A binder for bacteriophage lambda head decoration protein D, here from Brevibacillus, faces a mixed chemical surface. Leucine, isoleucine, methionine and tryptophan side chains sit among acidic and basic ones, so covering the greasy patches also means accommodating the charges beside them.

The target sequence: MLTQDRNTKQMATADRLILPIAANTVIYQGGLVAINAAGEAVPAAATAGLKVAGRAEAHVDNRYSGTGENSIAVGRGIFLYRNSTANPVTAAQLLEDCFVEDDETVRVSTAGTNIRAGKVISLDAKGVWVEIR

The starting design, a 66-residue minibinder: DEDEDEEEEFAEYIAELIRERKEDGALSSEDLIEIYLQLFSNDAYDFNDELIKIFKEAIIAVLASQ

Predicted complex (target, then binder):
């Protein structure tokens, strides 16, 4: 889980989304952003009902504001996120889906809640290149 | 069959793209992403699952060899 901004590498640029941020929520730059059932941006997590939207383009602090008082720009594209240590993505998942572990980390599917992060385009020692469209 | 010939031509094209980039060394993540974008980001190539599988198999084989 992020406690500061992340320099998440990007190789492709796609459309941006502007989303209202949930109440009492901090979104860190570079983090994976999901949309909850109410249509609000939150940090991505393995929580039922979330849908990944993309990479946070800025740091936005909405901790002392109501829903929608602040918004976040979210980028779509191909981004480098950390690979899970416990449930790592491997070459078997190339061009298949990977799933959210937290707002900086992706994993393979598990028995629990699986929230799709995106398509695995490549893997290297630094992590997983994920296409989010 | 015409579908089978198209798949063979596609597989050969993928192999050529890989070979060109490997002339400069092992295939990097950036090389793979560039190949992926060249094949799949074009509007003329809404590839079906079979063509995606061919690409996946080719890339997995290359990564396993290096």
């Amino acid at each position: 889980m992020l406690t500061q901004d992340r320099n998440t590498k990007q190789m492709a640029t796609a459309d941006r989304l502007i989303l209202p941020i949930a109440a009492n929520t901090v979104i860190y730059q570079g983090g994976l952003v999901a949309i909850n059932a109410a249509g609000e941006a939150v940090p991505a997590a393995a929580t039922a009902g979330l849908k990944v939207a993309g990479r946070a383009e800025a740091h936005v602090d909405n901790r002392y504001s109501g829903t929608g008082e602040n918004s976040i720009a979210v980028g779509r594209g191909i981004f480098l996120y950390r690979n899970s240590t416990a449930n790592p993505v491997t070459a078997a998942q190339l061009l298949e889906d990977c799933f959210v572990e937290d707002d900086e980390t992706v994993r393979v599917s598990t028995a629990g809640t699986n929230i799709r992060a995106g398509k695995v385009i490549s893997l290297d020692a630094k992590g997983v290149w994920v296409e989010i469209r | 069959d015409e579908d089978e010939d198209e798949e063979e031509e596609f597989a050969e094209y993928i192999a050529e793209l890989i070979r060109e980039r490997k002339e400069d060394g092992a295939l990097s993540s950036e090389d793979l992403i560039e190949i992926y974008l060249q094949l799949f980001s074009n509007d003329a190539y809404d590839f079906n699952d079979e063509l995606i599988k061919i690409f996946k198999e080719a890339i997995i084989a290359v990564l396993a060899s290096q």

Every structure and outcome here is a prediction, and none comes from measurement. The binder meets the target with its second and third helices. Each variant is built on, and compared with, the best design so far, called the reference.

The binder with I33M should bind far less avidly than the starting reference. I33, on helix 2, nestles among the target's M11, I78, I121 and W129. Methionine is also hydrophobic, yet no reliable binding mode emerges, perhaps because its longer, more flexible chain fits this cluster poorly.

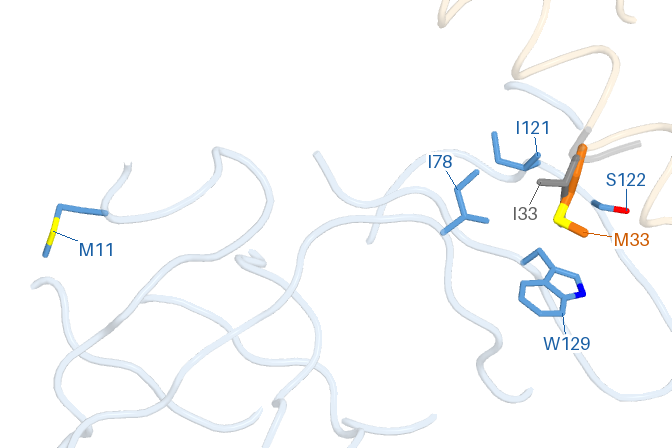
I33M beside target M11, I78, I121 and W129, with the old side chain gray, the new one orange and target residues blue. These views use one predicted model apiece and draw its polar contacts as dashes; the description keeps to bonds found in a majority of the models.

The short version for Y36E with L63F: likely much worse binding. On helix 2, Y36 lies against target I78, L95 and I121 and hydrogen bonds to E131, while L63 on helix 3 only grazes target L94. The variant has no convincing placement. Losing the ring and putting an acid near E131 is a plausible cause, though the mutations are not separated.

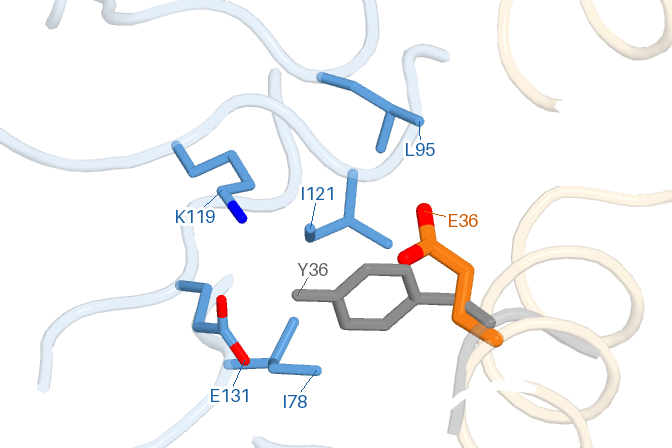
Y36E laid onto the reference pose, near target I78, L95, I121 and E131.

The predicted verdict on E30I with F55R is sharply reduced binding. E30 on helix 2 touches target M11, and F55 on helix 3 covers target L95. With a charge removed at one site and added at the other, oily one, the binder no longer settles into a clear position. Either change could be responsible.

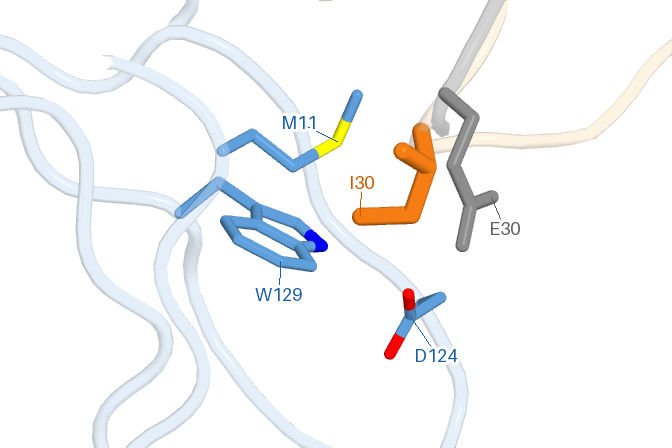
E30I laid onto the reference pose, near target M11, D124 and W129.

With I60L, the binder is expected to hold the target about as firmly as before. On helix 3, isoleucine just brushes target L94, whereas leucine rests against both A91 and L94. The fuller contact brings no clear benefit, and the reference stays.

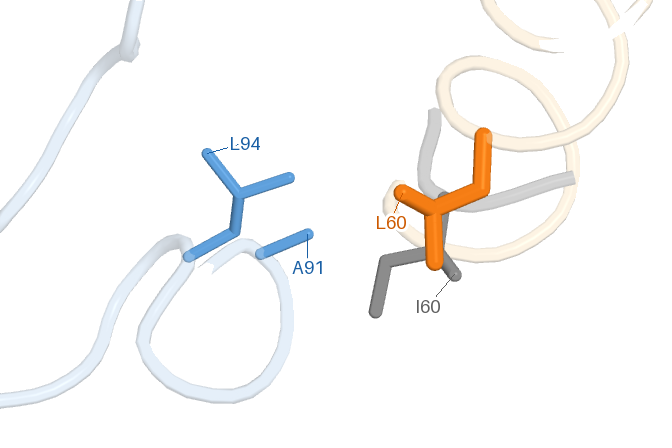
I60L beside target A91 and L94.

Against the reference, the variant with L32I and F55W wins on predicted affinity. Binder position 32, on helix 2, still touches target S122, and position 55 still covers target L95. Elsewhere, I33 loses contact with target I121, and K56 loses its hydrogen bond to the target's L94 backbone. The contacts do not explain the gain, but both mutations are carried forward.

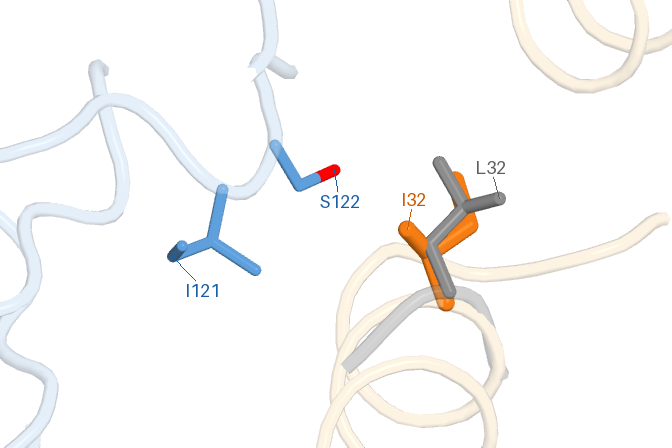
L32I beside target I121 and S122.

The binder with L37V is predicted to roughly match the reference. L37 on helix 2 reaches target A12 and I78, while the shorter valine only skims I78. That packing appears to be dispensable, but trimming it gains nothing, so leucine stays.

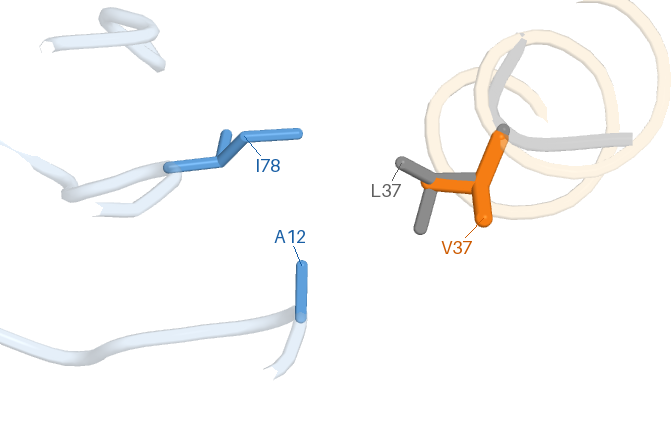
L37V beside target A12 and I78.

The binder with F40R should bind more avidly than the reference. Phenylalanine at this helix 2 position has no lasting contact with the target. Arginine forms a salt bridge with target E131 and lies against R133, and the attraction seems to outweigh that nearby positive charge. Binder I33 also regains target I121, and binder F47 meets target L95. R40 joins the reference.

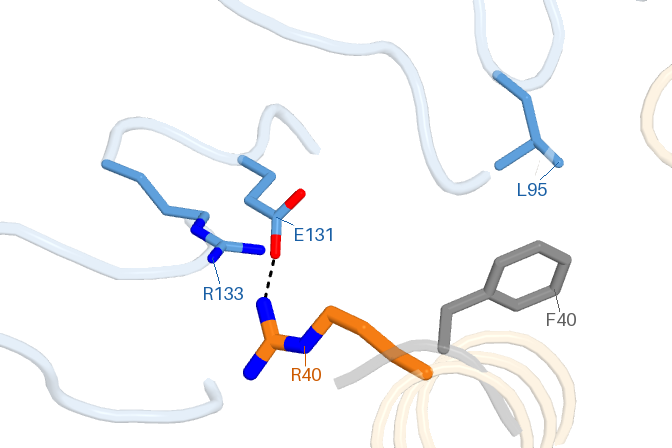
F40R beside target L95, E131 and R133.

The short version for S29A, I33V and W55L together: likely better binding. On helix 2, S29 hydrogen bonds to target S122 and D124 and touches W129; alanine bonds to S122 through its backbone and leans on D124. V33 keeps the same hydrophobic partners, and L55 still covers target L95. Binder E30 gains target W129 and nears the like-charged D124, while R40 and F47 give up their packing on the target. Smaller side chains may seat the helices better, though none can be credited alone. All three are kept.

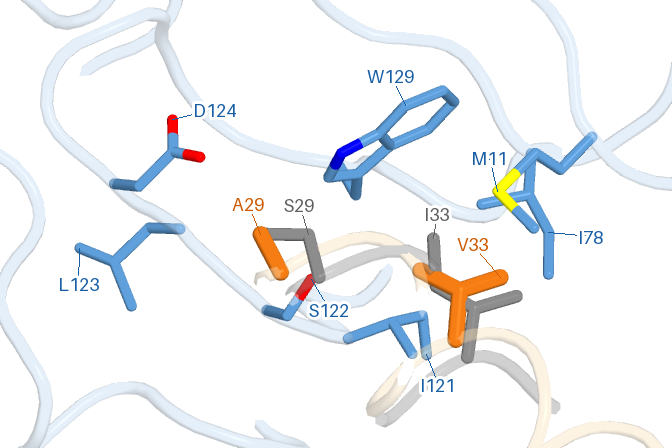
I33V and S29A among target M11, I78, I121, S122, D124 and W129.

The computed verdict on Y36P with L63F is greatly reduced binding. L63 has no persistent target contact here, so suspicion falls on the proline, which removes the tyrosine's packing and its hydrogen bond to target E131 and may kink helix 2. No dependable complex is found.

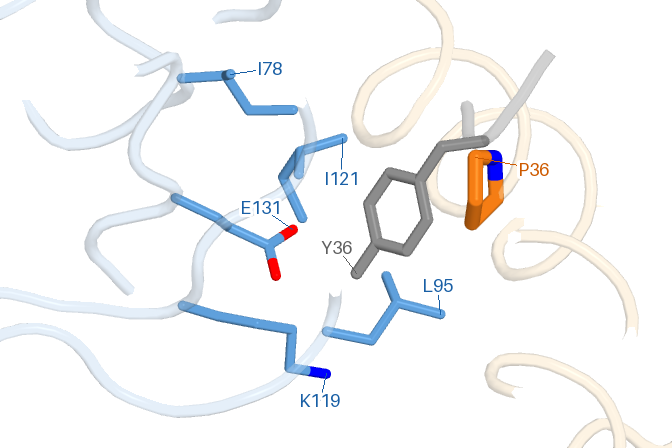
Y36P laid onto the reference pose, near target I78, L95, I121 and E131.

With E30R and V33I, the binder is predicted to hold the target far less firmly. E30 lies against target M11 and W129 and forms a salt bridge with K126, and arginine keeps none of this. The binder shifts: residue 33 now meets target L94, L95 and I121, and binder A29 and I32 leave target S122. Earlier references carry isoleucine at 33, which makes the charge reversal the likelier cause.

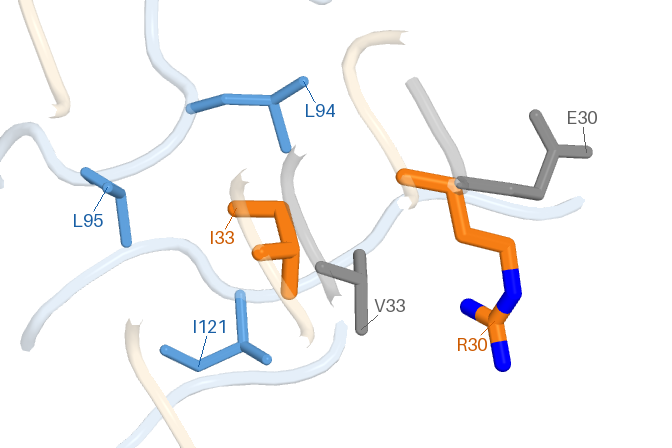
V33I and E30R, with the old binder laid onto the new pose, near target L94, L95 and I121.

Against the reference, the variant with E34Y and L63P loses heavily on predicted affinity. E34 on helix 2 rests on target M11, which tyrosine hardly reaches. Position 63 has no regular partner before or after, but binder K56 loses its hydrogen bond to the target's A92 backbone and its salt bridge to E96. Proline may be disturbing helix 3, although the tyrosine could contribute too.

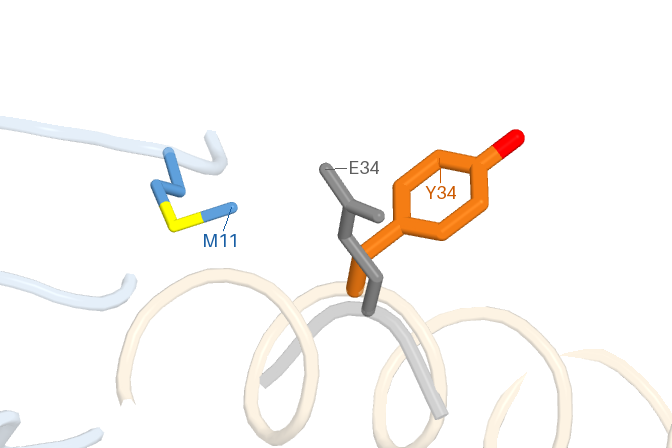
E34Y beside target M11.

The binder with V33D is expected to underperform the reference by a wide margin. Valine sits among target M11, I78, I121 and W129, and with aspartate no credible bound arrangement remains. Burying a carboxylate there would probably strip away its water without supplying a countercharge.

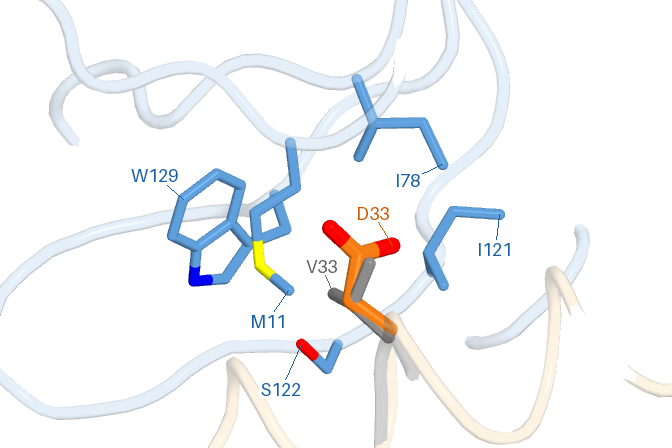
V33D laid onto the reference pose, near target M11, I78, I121 and W129.

The binder with K56E should bind far less avidly than the reference. K56 on helix 3 hydrogen bonds to the target backbone at A92 and L94 and pairs with E96. Glutamate touches target L95, but it cannot donate those hydrogen bonds and brings a negative charge close to E96, which together probably explain the loss.

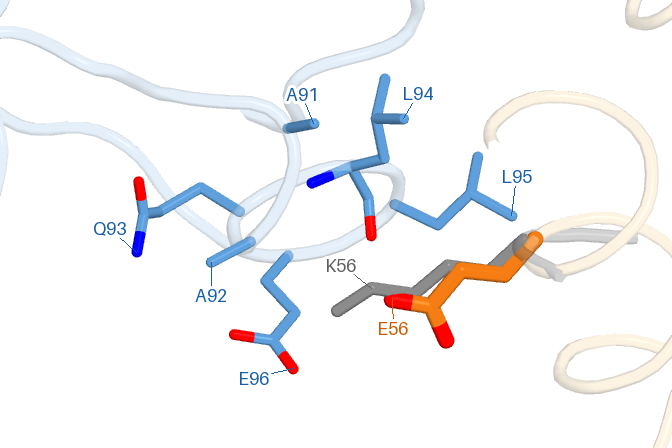
K56E beside the target stretch from A91 to E96.

The short version for I14V with I60L: likely better binding. L60 settles against target A91 and L94, which isoleucine only grazes, and binder A29 picks up target L123. Position 14, on helix 1, has no sustained target contact with either residue. Since I60L alone is neutral in the starting design, the gain could come from V14, from the pair, or from the changed background. Both are carried forward.

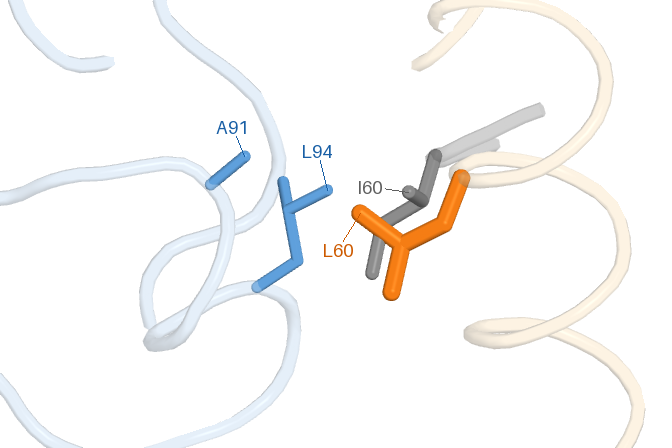
I60L next to target A91 and L94.

The predicted verdict on Y36L is severely reduced binding. Leucine keeps the position hydrophobic, yet the binder cannot be placed with confidence. This single mutation suggests that greasiness is not enough: the site seems to need the broad ring across target I78, L95 and I121, the hydroxyl's bond to E131, or both.

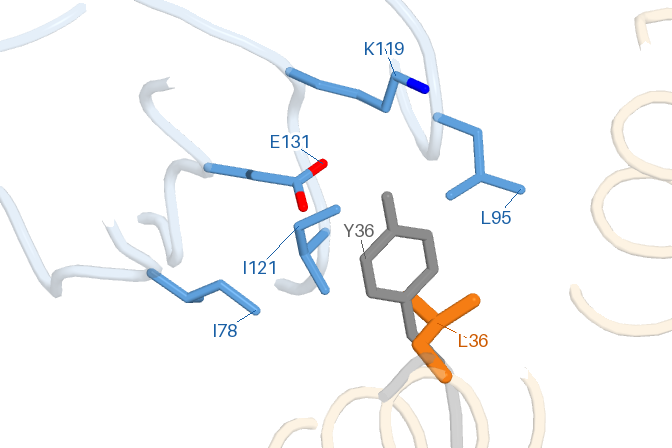
Y36L laid onto the reference pose, near target I78, L95, I121 and E131.

With E34Q and I52T, the binder is modelled as holding the target about as firmly. Q34 still touches target M11, and T52 on helix 3 still touches target L95. Glutamine preserves glutamate's shape and threonine retains a methyl group, which may be all these contacts require. Neither is kept.

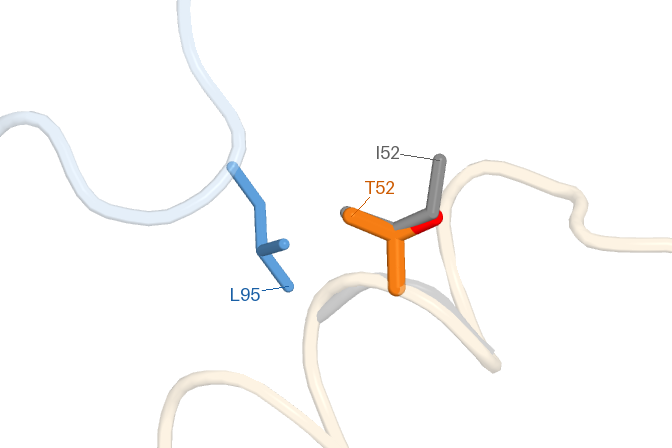
I52T beside target L95.

Against the reference, the variant with I32A, E34R and L55V loses badly on computed affinity. The original residues contact target S122, M11 and L95, respectively, and the variant yields no trustworthy complex. Shortening side chains on both helices may leave gaps, but that cannot be disentangled from the charge reversal at 34.

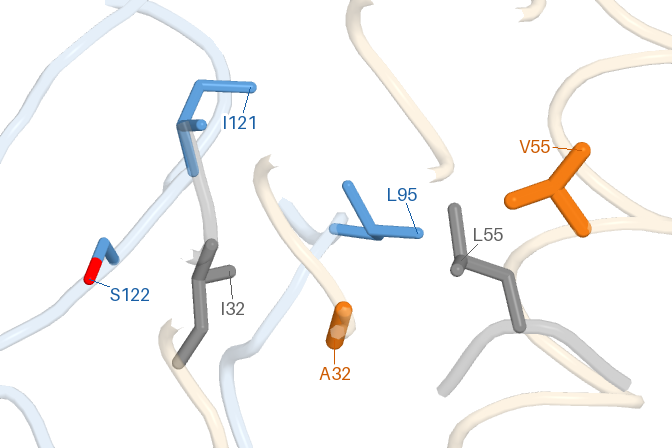
L55V and I32A laid onto the reference pose, near target L95, I121 and S122.

The binder with E34Q and S41A is predicted to roughly match the reference, which stays in place. Q34 again keeps its contact with target M11, and position 41 on helix 2 has no steady partner as serine or alanine. The negative charge at 34 looks unnecessary.

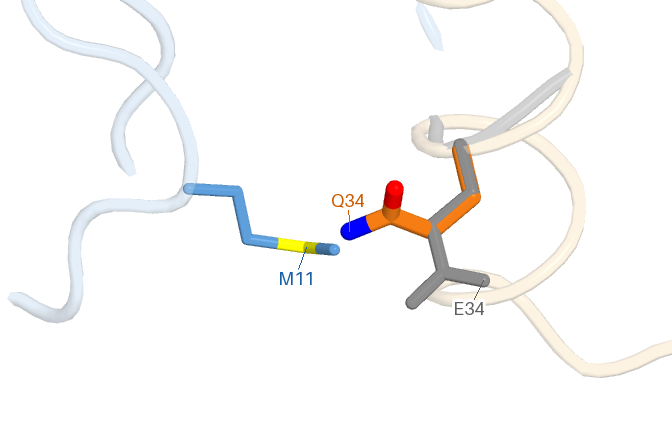
E34Q beside target M11.

The binder with A29H and R40N should bind far less avidly than the reference. H29 hydrogen bonds to target S122 and the L123 backbone, but N40 scarcely reaches target E131, and that salt bridge disappears. Binder E30 also loses its bridge to target K126. The lost ion pairs may outweigh anything histidine adds, though neither mutation is tested alone.

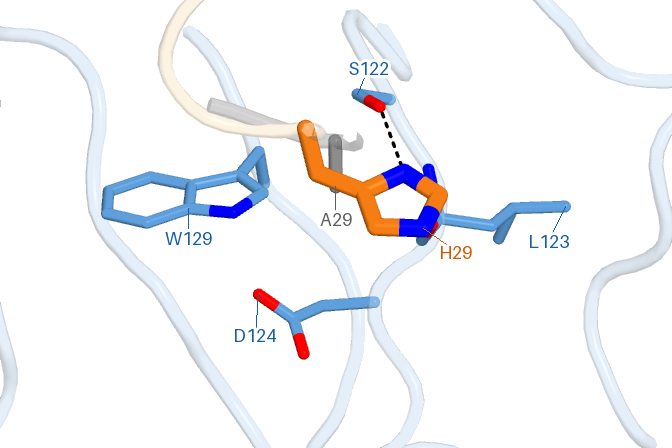
A29H beside target S122, L123, D124 and W129.

The best design overall carries I14V, S29A, L32I, I33V, F40R, F55L and I60L. It is predicted to bind far better than the start, with a confidently modelled interface.

Its sequence: DEDEDEEEEFAEYVAELIRERKEDGALSAEDIVEIYLQLRSNDAYDFNDELIKILKEAILAVLASQ

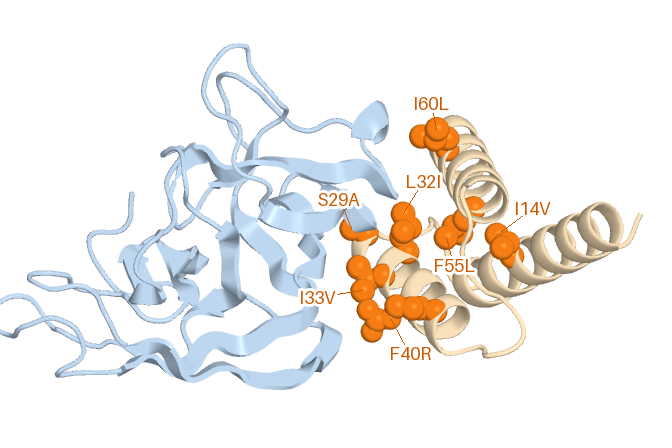
The final complex, with the target pale blue, the binder pale orange and side chains that differ from the start as orange spheres.

The predictions favor a closely fitted hydrophobic center on the binder's helix 2: a compact, branched residue such as valine at 33, facing target M11, I78, I121 and W129, and tyrosine at 36 to combine packing with a hydrogen bond to target E131. Around it they favor complementary charges, with R40 for target E131, K56 for target E96 and the nearby backbone, and, less certainly, E30 for target K126. Binder A29 and I32 near target S122, L55 on target L95 and L60 on target A91 and L94 complete the surface, though their gains appear only in combinations. Binder positions 34, 37, 41 and 52 tolerate modest substitutions.

The predictions argue against methionine or aspartate at 33, replacing the tyrosine at 36, and an acid at 56. On weaker evidence from combined mutations, they also discourage proline in the binding helices and giving up the charge at 30 or 40.